# Fitting a minibinder to a bacterial DUF3301 protein

The site on this bacterial DUF3301 domain-containing protein posed a mixed chemical problem. A largely hydrophobic helix offered surface to bury, while neighbouring strands presented backbone groups and side chains of both charges, which need polar partners once water is displaced.

Target sequence: MGEMFAILLLILGAGAFWHQRRQAELAWQYMRRYCQHHDLQLLSLARSHRALAHQPLRLLTYYEFEFSSDGESHYLGQLRMQGLQVVGVELPPHRVPTL

Starting minibinder, 77 residues: MSERERRLAERREYEREYYRRKREEEGGYYMYMSEAEREEYEAMIEMAEDIIRNPGLSEATRRLAIAVAEAVKAELA

Folding the sequences together gives this model.
Amino acid sequence: MGEMFAILLLILGAGAFWHQRRQAELAWQYMRRYCQHHDLQLLSLARSHRALAHQPLRLLTYYEFEFSSDGESHYLGQLRMQGLQVVGVELPPHRVPTL
Amino acid sequence: MSERERRLAERREYEREYYRRKREEEGGYYMYMSEAEREEYEAMIEMAEDIIRNPGLSEATRRLAIAVAEAVKAELA
Repeated sequence: MGEMFAILLLILGAGAFWHQRRQAELAWQYMRRYCQHHDLQLLSLARSHRALAHQPLRLLTYYEFEFSSDGESHYLGQLRMQGLQVVGVELPPHRVPTL
Repeated sequence: MSERERRLAERREYEREYYRRKREEEGGYYMYMSEAEREEYEAMIEMAEDIIRNPGLSEATRRLAIAVAEAVKAELA
């Protein structure tokens, strides 16, 4: 039935959209807390791409974030999420302020 | 390193500078939307619009499609 497929697509689309919005919000909140705990200034965050992992099959979402450790230099890091959980954070070498 | 890779790197740097300025002007941190993310949302809108235009579907289905399209369009604004 064509209408049943249309409804299925809409439910799946709405669910995916809601999930992405929720995931992005949690990623933002996590990075804010992470940067506060490490004395970093979070400047921006955006989703970079998605990848499939196997064993088991999972969808990973990668976020690129920009931060500053001293207010003058800017660095790029990567946040990895699976569903609504953070599974990894990568930071490049960066300057650590004295104190 | 290819010319294409250099152009892409320059484009990404420009986008980062643009959003850095906006953060400073508004005094906050930003979530900005990558091009890939925008393309995904535009595809969702197209799917919903195709359903809206289908005359063989019920009004309830059409209203749901309109709601989905409107929600996704709000993210692009």

All structures and binding outcomes here came from computation, not experiment.

Binder helices 2 and 3 initially covered target L10 and F17, helix 1 reached target E66, and the loop after helix 1 paired with the backbone of target L45. Each variant was made from, and compared with, the best design so far, called the template. Residues belong to the binder unless marked as the target's.

## 1. M31R + A36K

M31R + A36K left predicted affinity about the same, and neither mutation was kept. In the loop, M31 had rested against target A24, W28 and L45, whereas arginine retained only the alanine contact. In helix 2, lysine merely grazed target R47, as A36 had.

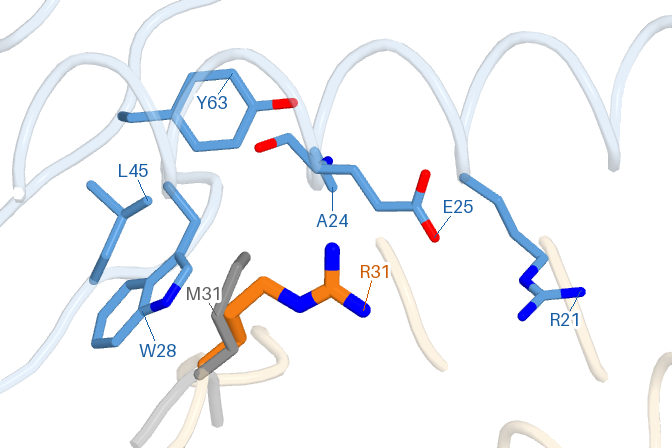
M31R is shown near target A24, W28 and L45, with the old side chain gray, the new one orange and target residues blue. In every panel, a dashed line is a polar contact in that particular model; some don't hold up in repeat predictions, and the text doesn't count them.

## 2. S58T

S58T performed on a par with the template in silico and was set aside. In the loop before helix 3, both residues hydrogen-bonded to target E3 through backbone and side chain. Threonine, with its extra methyl group, also leaned on that glutamate, to no evident benefit.

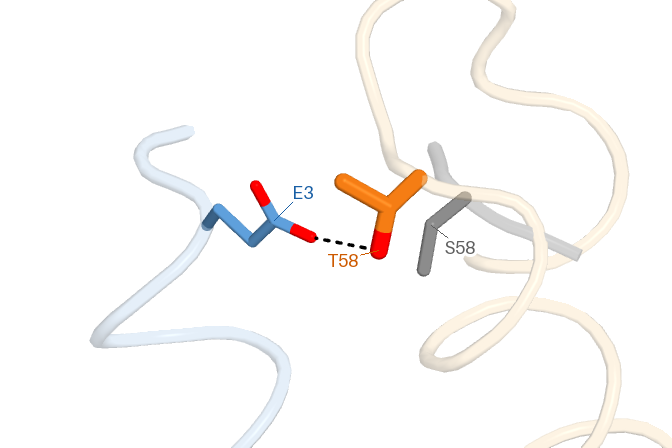
S58T is shown beside target E3.

## 3. A36E

A36E outperformed the template in silico and was carried forward. Alanine had skimmed target R47, and glutamate extended this light contact to target S48 and H49. No salt bridge appeared, so the gain may have reflected longer-range attraction to this basic stretch.

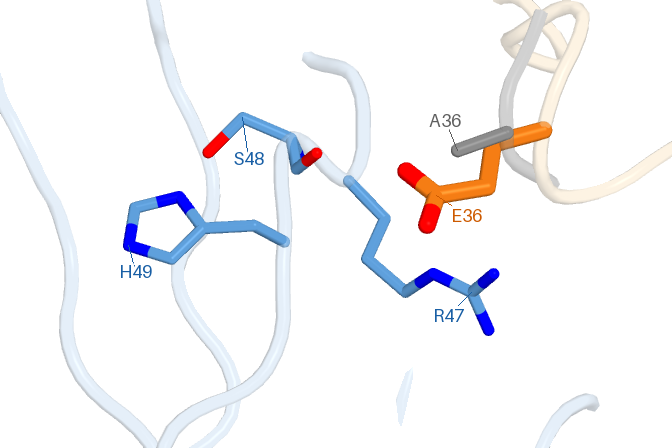
A36E is shown with target R47, S48 and H49.

## 4. M31E

M31E made little difference to predicted affinity, so methionine stayed. Glutamate gave up the packing against target A24, W28 and L45, only brushing the tryptophan, while E37 gained contact with target Q20. The contacts did not make clear why the hydrophobic loss was tolerated.

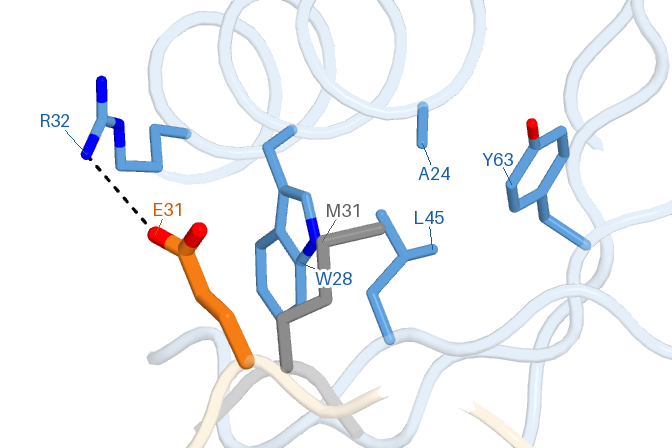
M31E is shown near target A24, W28 and L45.

## 5. E36Y

E36Y was expected to reduce affinity and was rejected. Tyrosine lay more fully against target R47, S48 and H49 than glutamate had, and E37 gained a salt bridge and a hydrogen bond to that arginine, although Y41 lost target Q20. Negative charge at position 36 apparently mattered more than added contact.

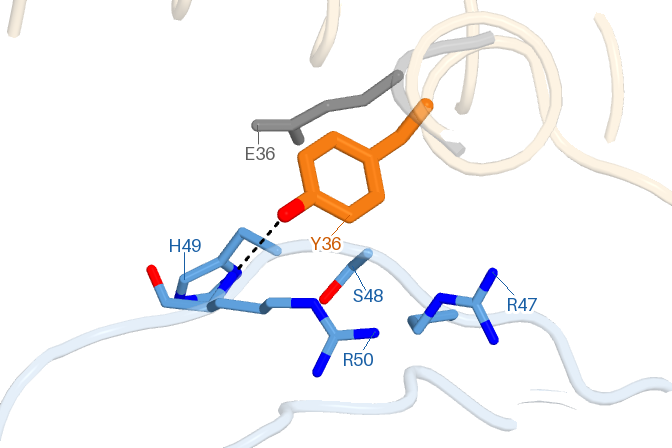
E36Y is shown alongside target R47, S48, H49 and R50.

## 6. E75F

With E75F, the variant roughly matched the template in silico and was not adopted. Phenylalanine in helix 3 preserved the packing against target F17 and R21 but could not form glutamate's salt bridge to the arginine. Nonpolar contact may have offset the lost charge pair.

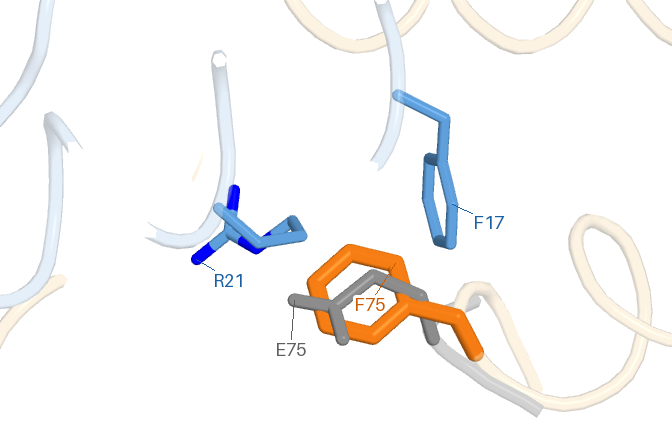
E75F is shown with target F17 and R21.

## 7. Y41M

Y41M underperformed in silico, and tyrosine was retained. From helix 2, Y41 had spanned target F17 and Q20, but methionine reached only the phenylalanine. A broad ring with a polar tip probably suited this boundary between nonpolar and polar surface better than a flexible chain.

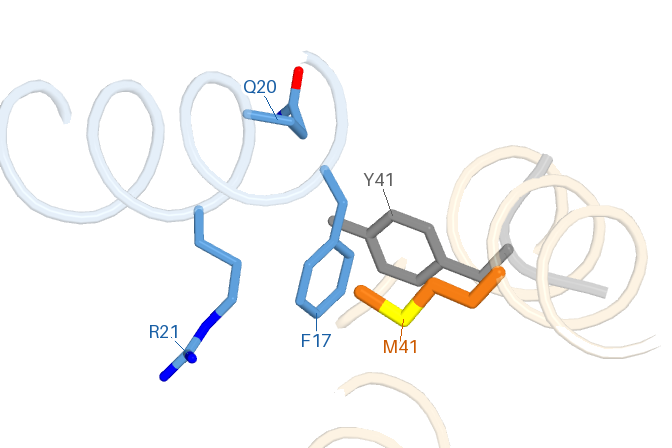
Y41M is shown near target F17, Q20 and R21.

## 8. S34Y

S34Y was expected to enhance affinity and joined A36E in the template. The loop serine had hydrogen-bonded to the backbone of target R47. Tyrosine instead lay across target A46, S48 and E64 and hydrogen-bonded to the glutamate. In helix 1, R12 also gained target S48 and R16 gained target L76, suggesting a closer fit over the strands.

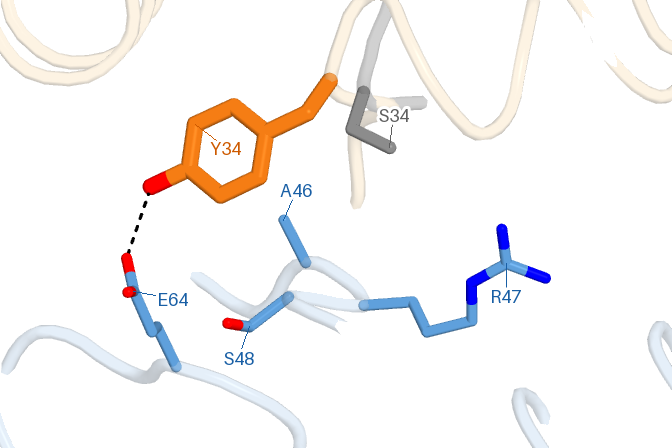
S34Y is shown among target A46, R47, S48 and E64.

## 9. M33Q

M33Q underperformed severely in silico and was discarded. The loop methionine had made only glancing contact with target R21, yet the variant could not be placed reliably on the target. Direct contacts did not explain this; methionine may have supported the binder's own fold.

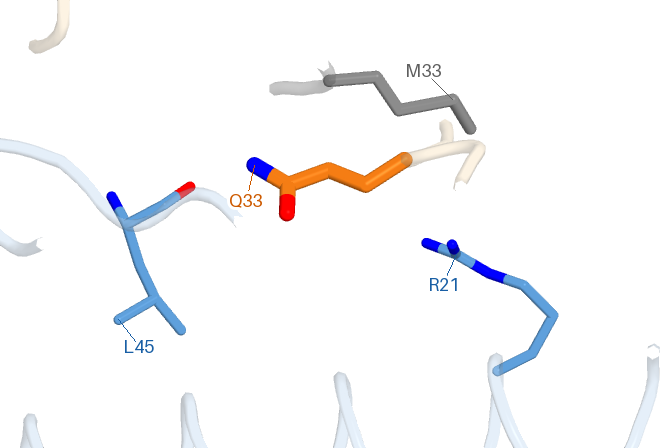
M33Q is shown near target R21 and L45, with the variant superimposed on the earlier design's pose.

## 10. Y29P + E40I

Y29P + E40I outperformed the template in silico, and both mutations were kept. By this stage Y29 only skimmed target L43, whereas proline nestled against target W28, L42 and L43. In helix 2, isoleucine gave up salt bridges to target R47 and R50, while E37 picked up the latter. Proline may have stiffened the loop in a useful shape, but neither mutation could be credited alone.

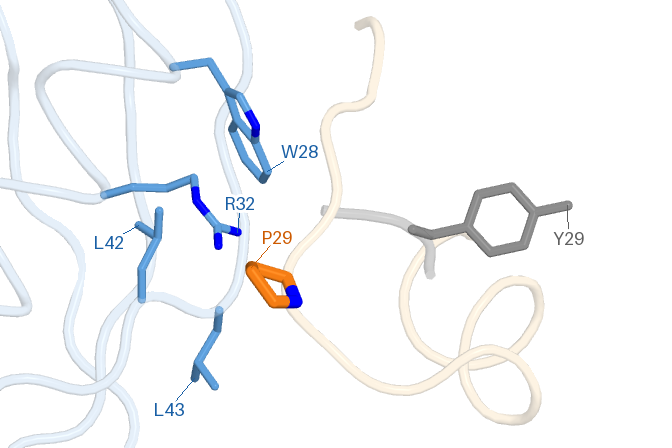
Y29P is shown near target W28, L42 and L43, with the old binder superimposed on the new pose.

## 11. R16M

R16M was expected to reduce affinity sharply, so arginine remained. R16 had formed a salt bridge with target E64 and lain against target E66 and L76. Methionine kept only a faint touch on target E66, and Y34 lost its packing against target E64. This acidic patch appeared to need a positive partner.

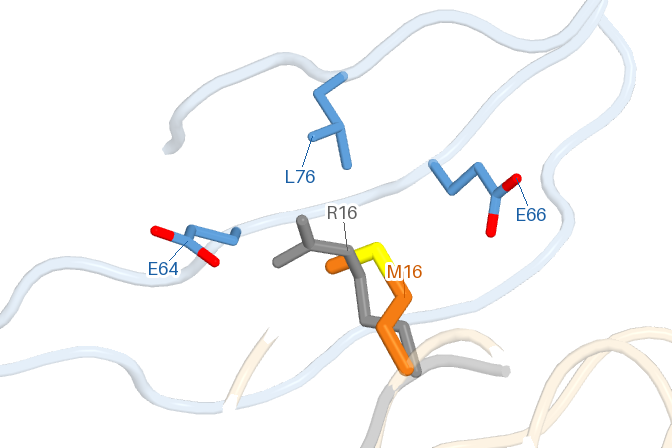
R16M is shown with target E64, E66 and L76.

## 12. E37Y

E37Y underperformed by a wide margin in silico and was dropped. Tyrosine in helix 2 still lay against target R47 and added a hydrogen bond to the backbone of target S48, but the salt bridges to target R47 and R50 vanished. With E40 already replaced, those arginines may have depended heavily on E37.

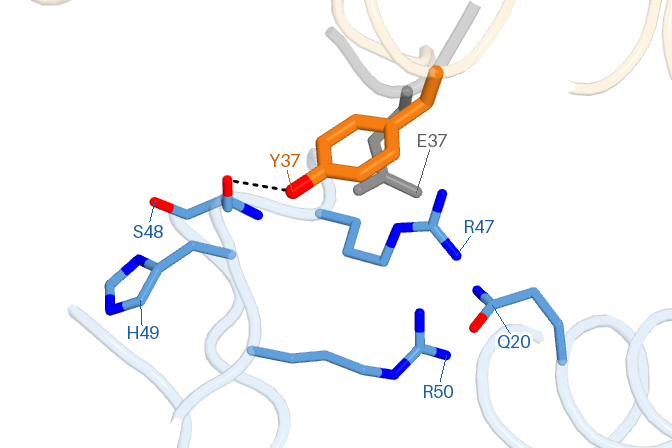
E37Y is shown beside target R47, S48 and R50.

## 13. P29V

P29V was expected to reduce affinity greatly and was not kept. Valine met target W28, L42 and L43, just as proline had. However, neighbouring Y30 lost its backbone hydrogen bond to target L43 and its contact with target S44. Proline's constrained backbone had probably aligned the loop with the strand, a role that hydrophobicity alone could not fill.

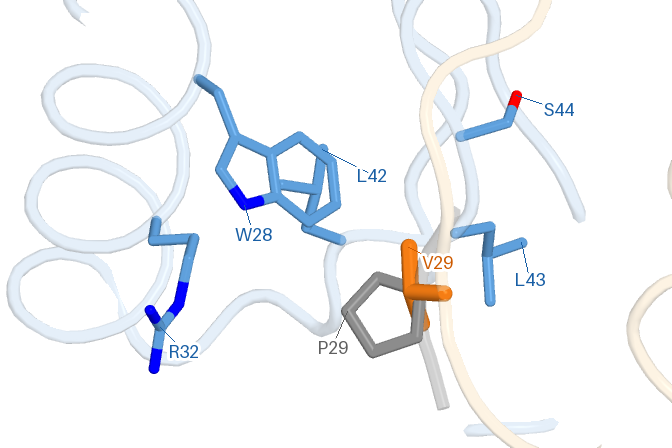
P29V is shown near target W28, L42, L43 and S44.

## 14. M44Y + N54F

M44Y + N54F underperformed in silico, leaving the template unchanged. In helix 2, tyrosine kept methionine's contact with target G13 and added hydrogen bonds to the backbone of target L10 and A14, but V68 lost contact with that leucine. Loop position 54 had no consistent target contact before or after. Tyrosine may have crowded the helices, though the mutations were not tested separately.

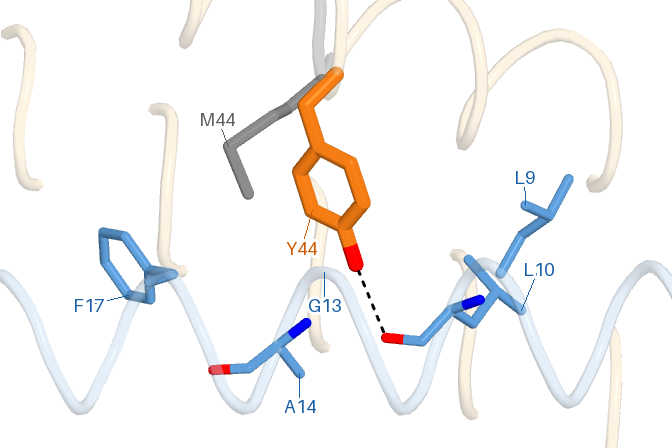
M44Y is shown with target L10, G13 and A14.

## 15. R20V

R20V underperformed heavily in silico and was rejected. From helix 1, arginine had formed a salt bridge with target E66 and rested on target H74, while short, uncharged valine scarcely reached either. R16 and Y34 also lost packing, suggesting that these residues supported one another over the acidic patch.

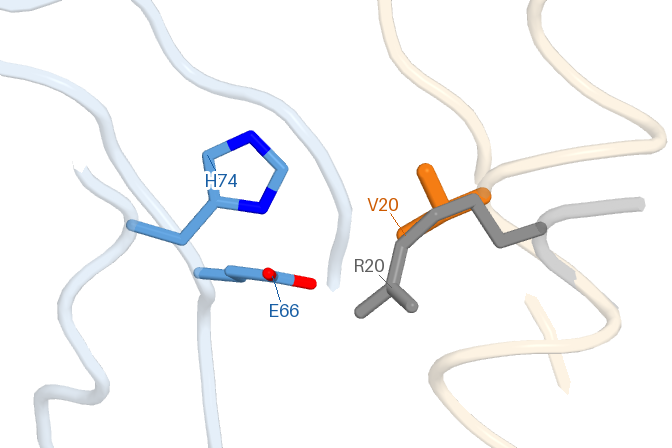
R20V is shown beside target E66 and H74.

## 16. Y34F

Y34F left predicted affinity essentially unchanged, and tyrosine stayed. Phenylalanine still covered target A46, S48 and E64 but lacked the hydrogen bond to the glutamate. The earlier benefit of S34Y therefore probably came mainly from the ring.

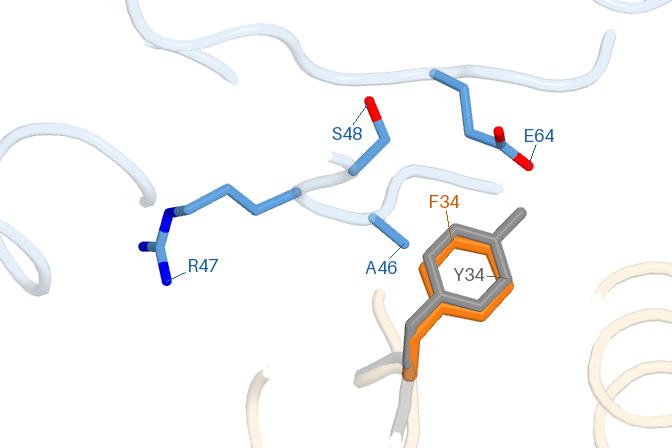
Y34F is shown among target A46, R47, S48 and E64.

## 17. M31E

M31E, made on the current template, was expected to reduce affinity markedly and was discarded. Glutamate kept methionine's contact with target W28 but lost target L45, and E75 lost its packing against target R21. The same mutation had been neutral in variant 4. The contacts did not settle why, but the intervening mutations may have left the loop less able to accommodate a charge beside nonpolar residues.

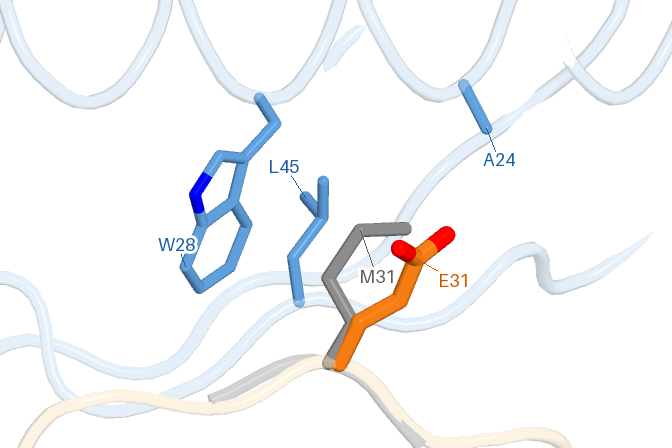
M31E is shown with target A24, W28 and L45.

## The final design and the target's preferences

The best design was variant 10, carrying Y29P + S34Y + A36E + E40I. It far outperformed the starting design in silico, and its interface was predicted with confidence.

Final sequence: MSERERRLAERREYEREYYRRKREEEGGPYMYMYEEEREIYEAMIEMAEDIIRNPGLSEATRRLAIAVAEAVKAELA

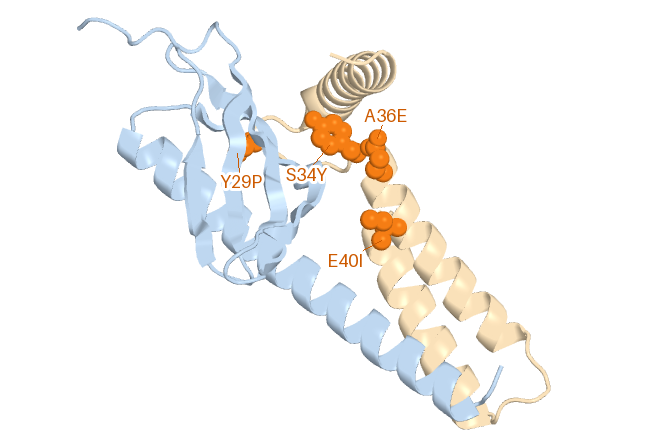
The final complex is shown with the target pale blue, the binder pale orange and the side chains that differ from the start as orange spheres.

The predictions favored a loop that paired with the target strand, through backbone hydrogen bonds from Y30 to target L43 and L45 and from Y32 to target L45. Around these they preferred proline to valine at 29, an aromatic ring at 34, and methionine at 31 and 33. Glutamine at 33 and, in the final loop, glutamate at 31 were strongly disfavored.

Beside the loop, they favored complementary charges: R16 and R20 facing target E64 and E66, and E36 and E37 near the basic stretch from target R47 to R50. Each uncharged replacement tried for these residues lowered predicted affinity, even when it added contact.

Along the target helix, the modelled interface relied on nonpolar M47, I51, L64, A65 and V68 around target L10, although these were never varied. Tyrosine was preferred to methionine at 41, while threonine at 58 and phenylalanine at 75 were tolerated. Bulky aromatics at 44 and 54 together were best avoided.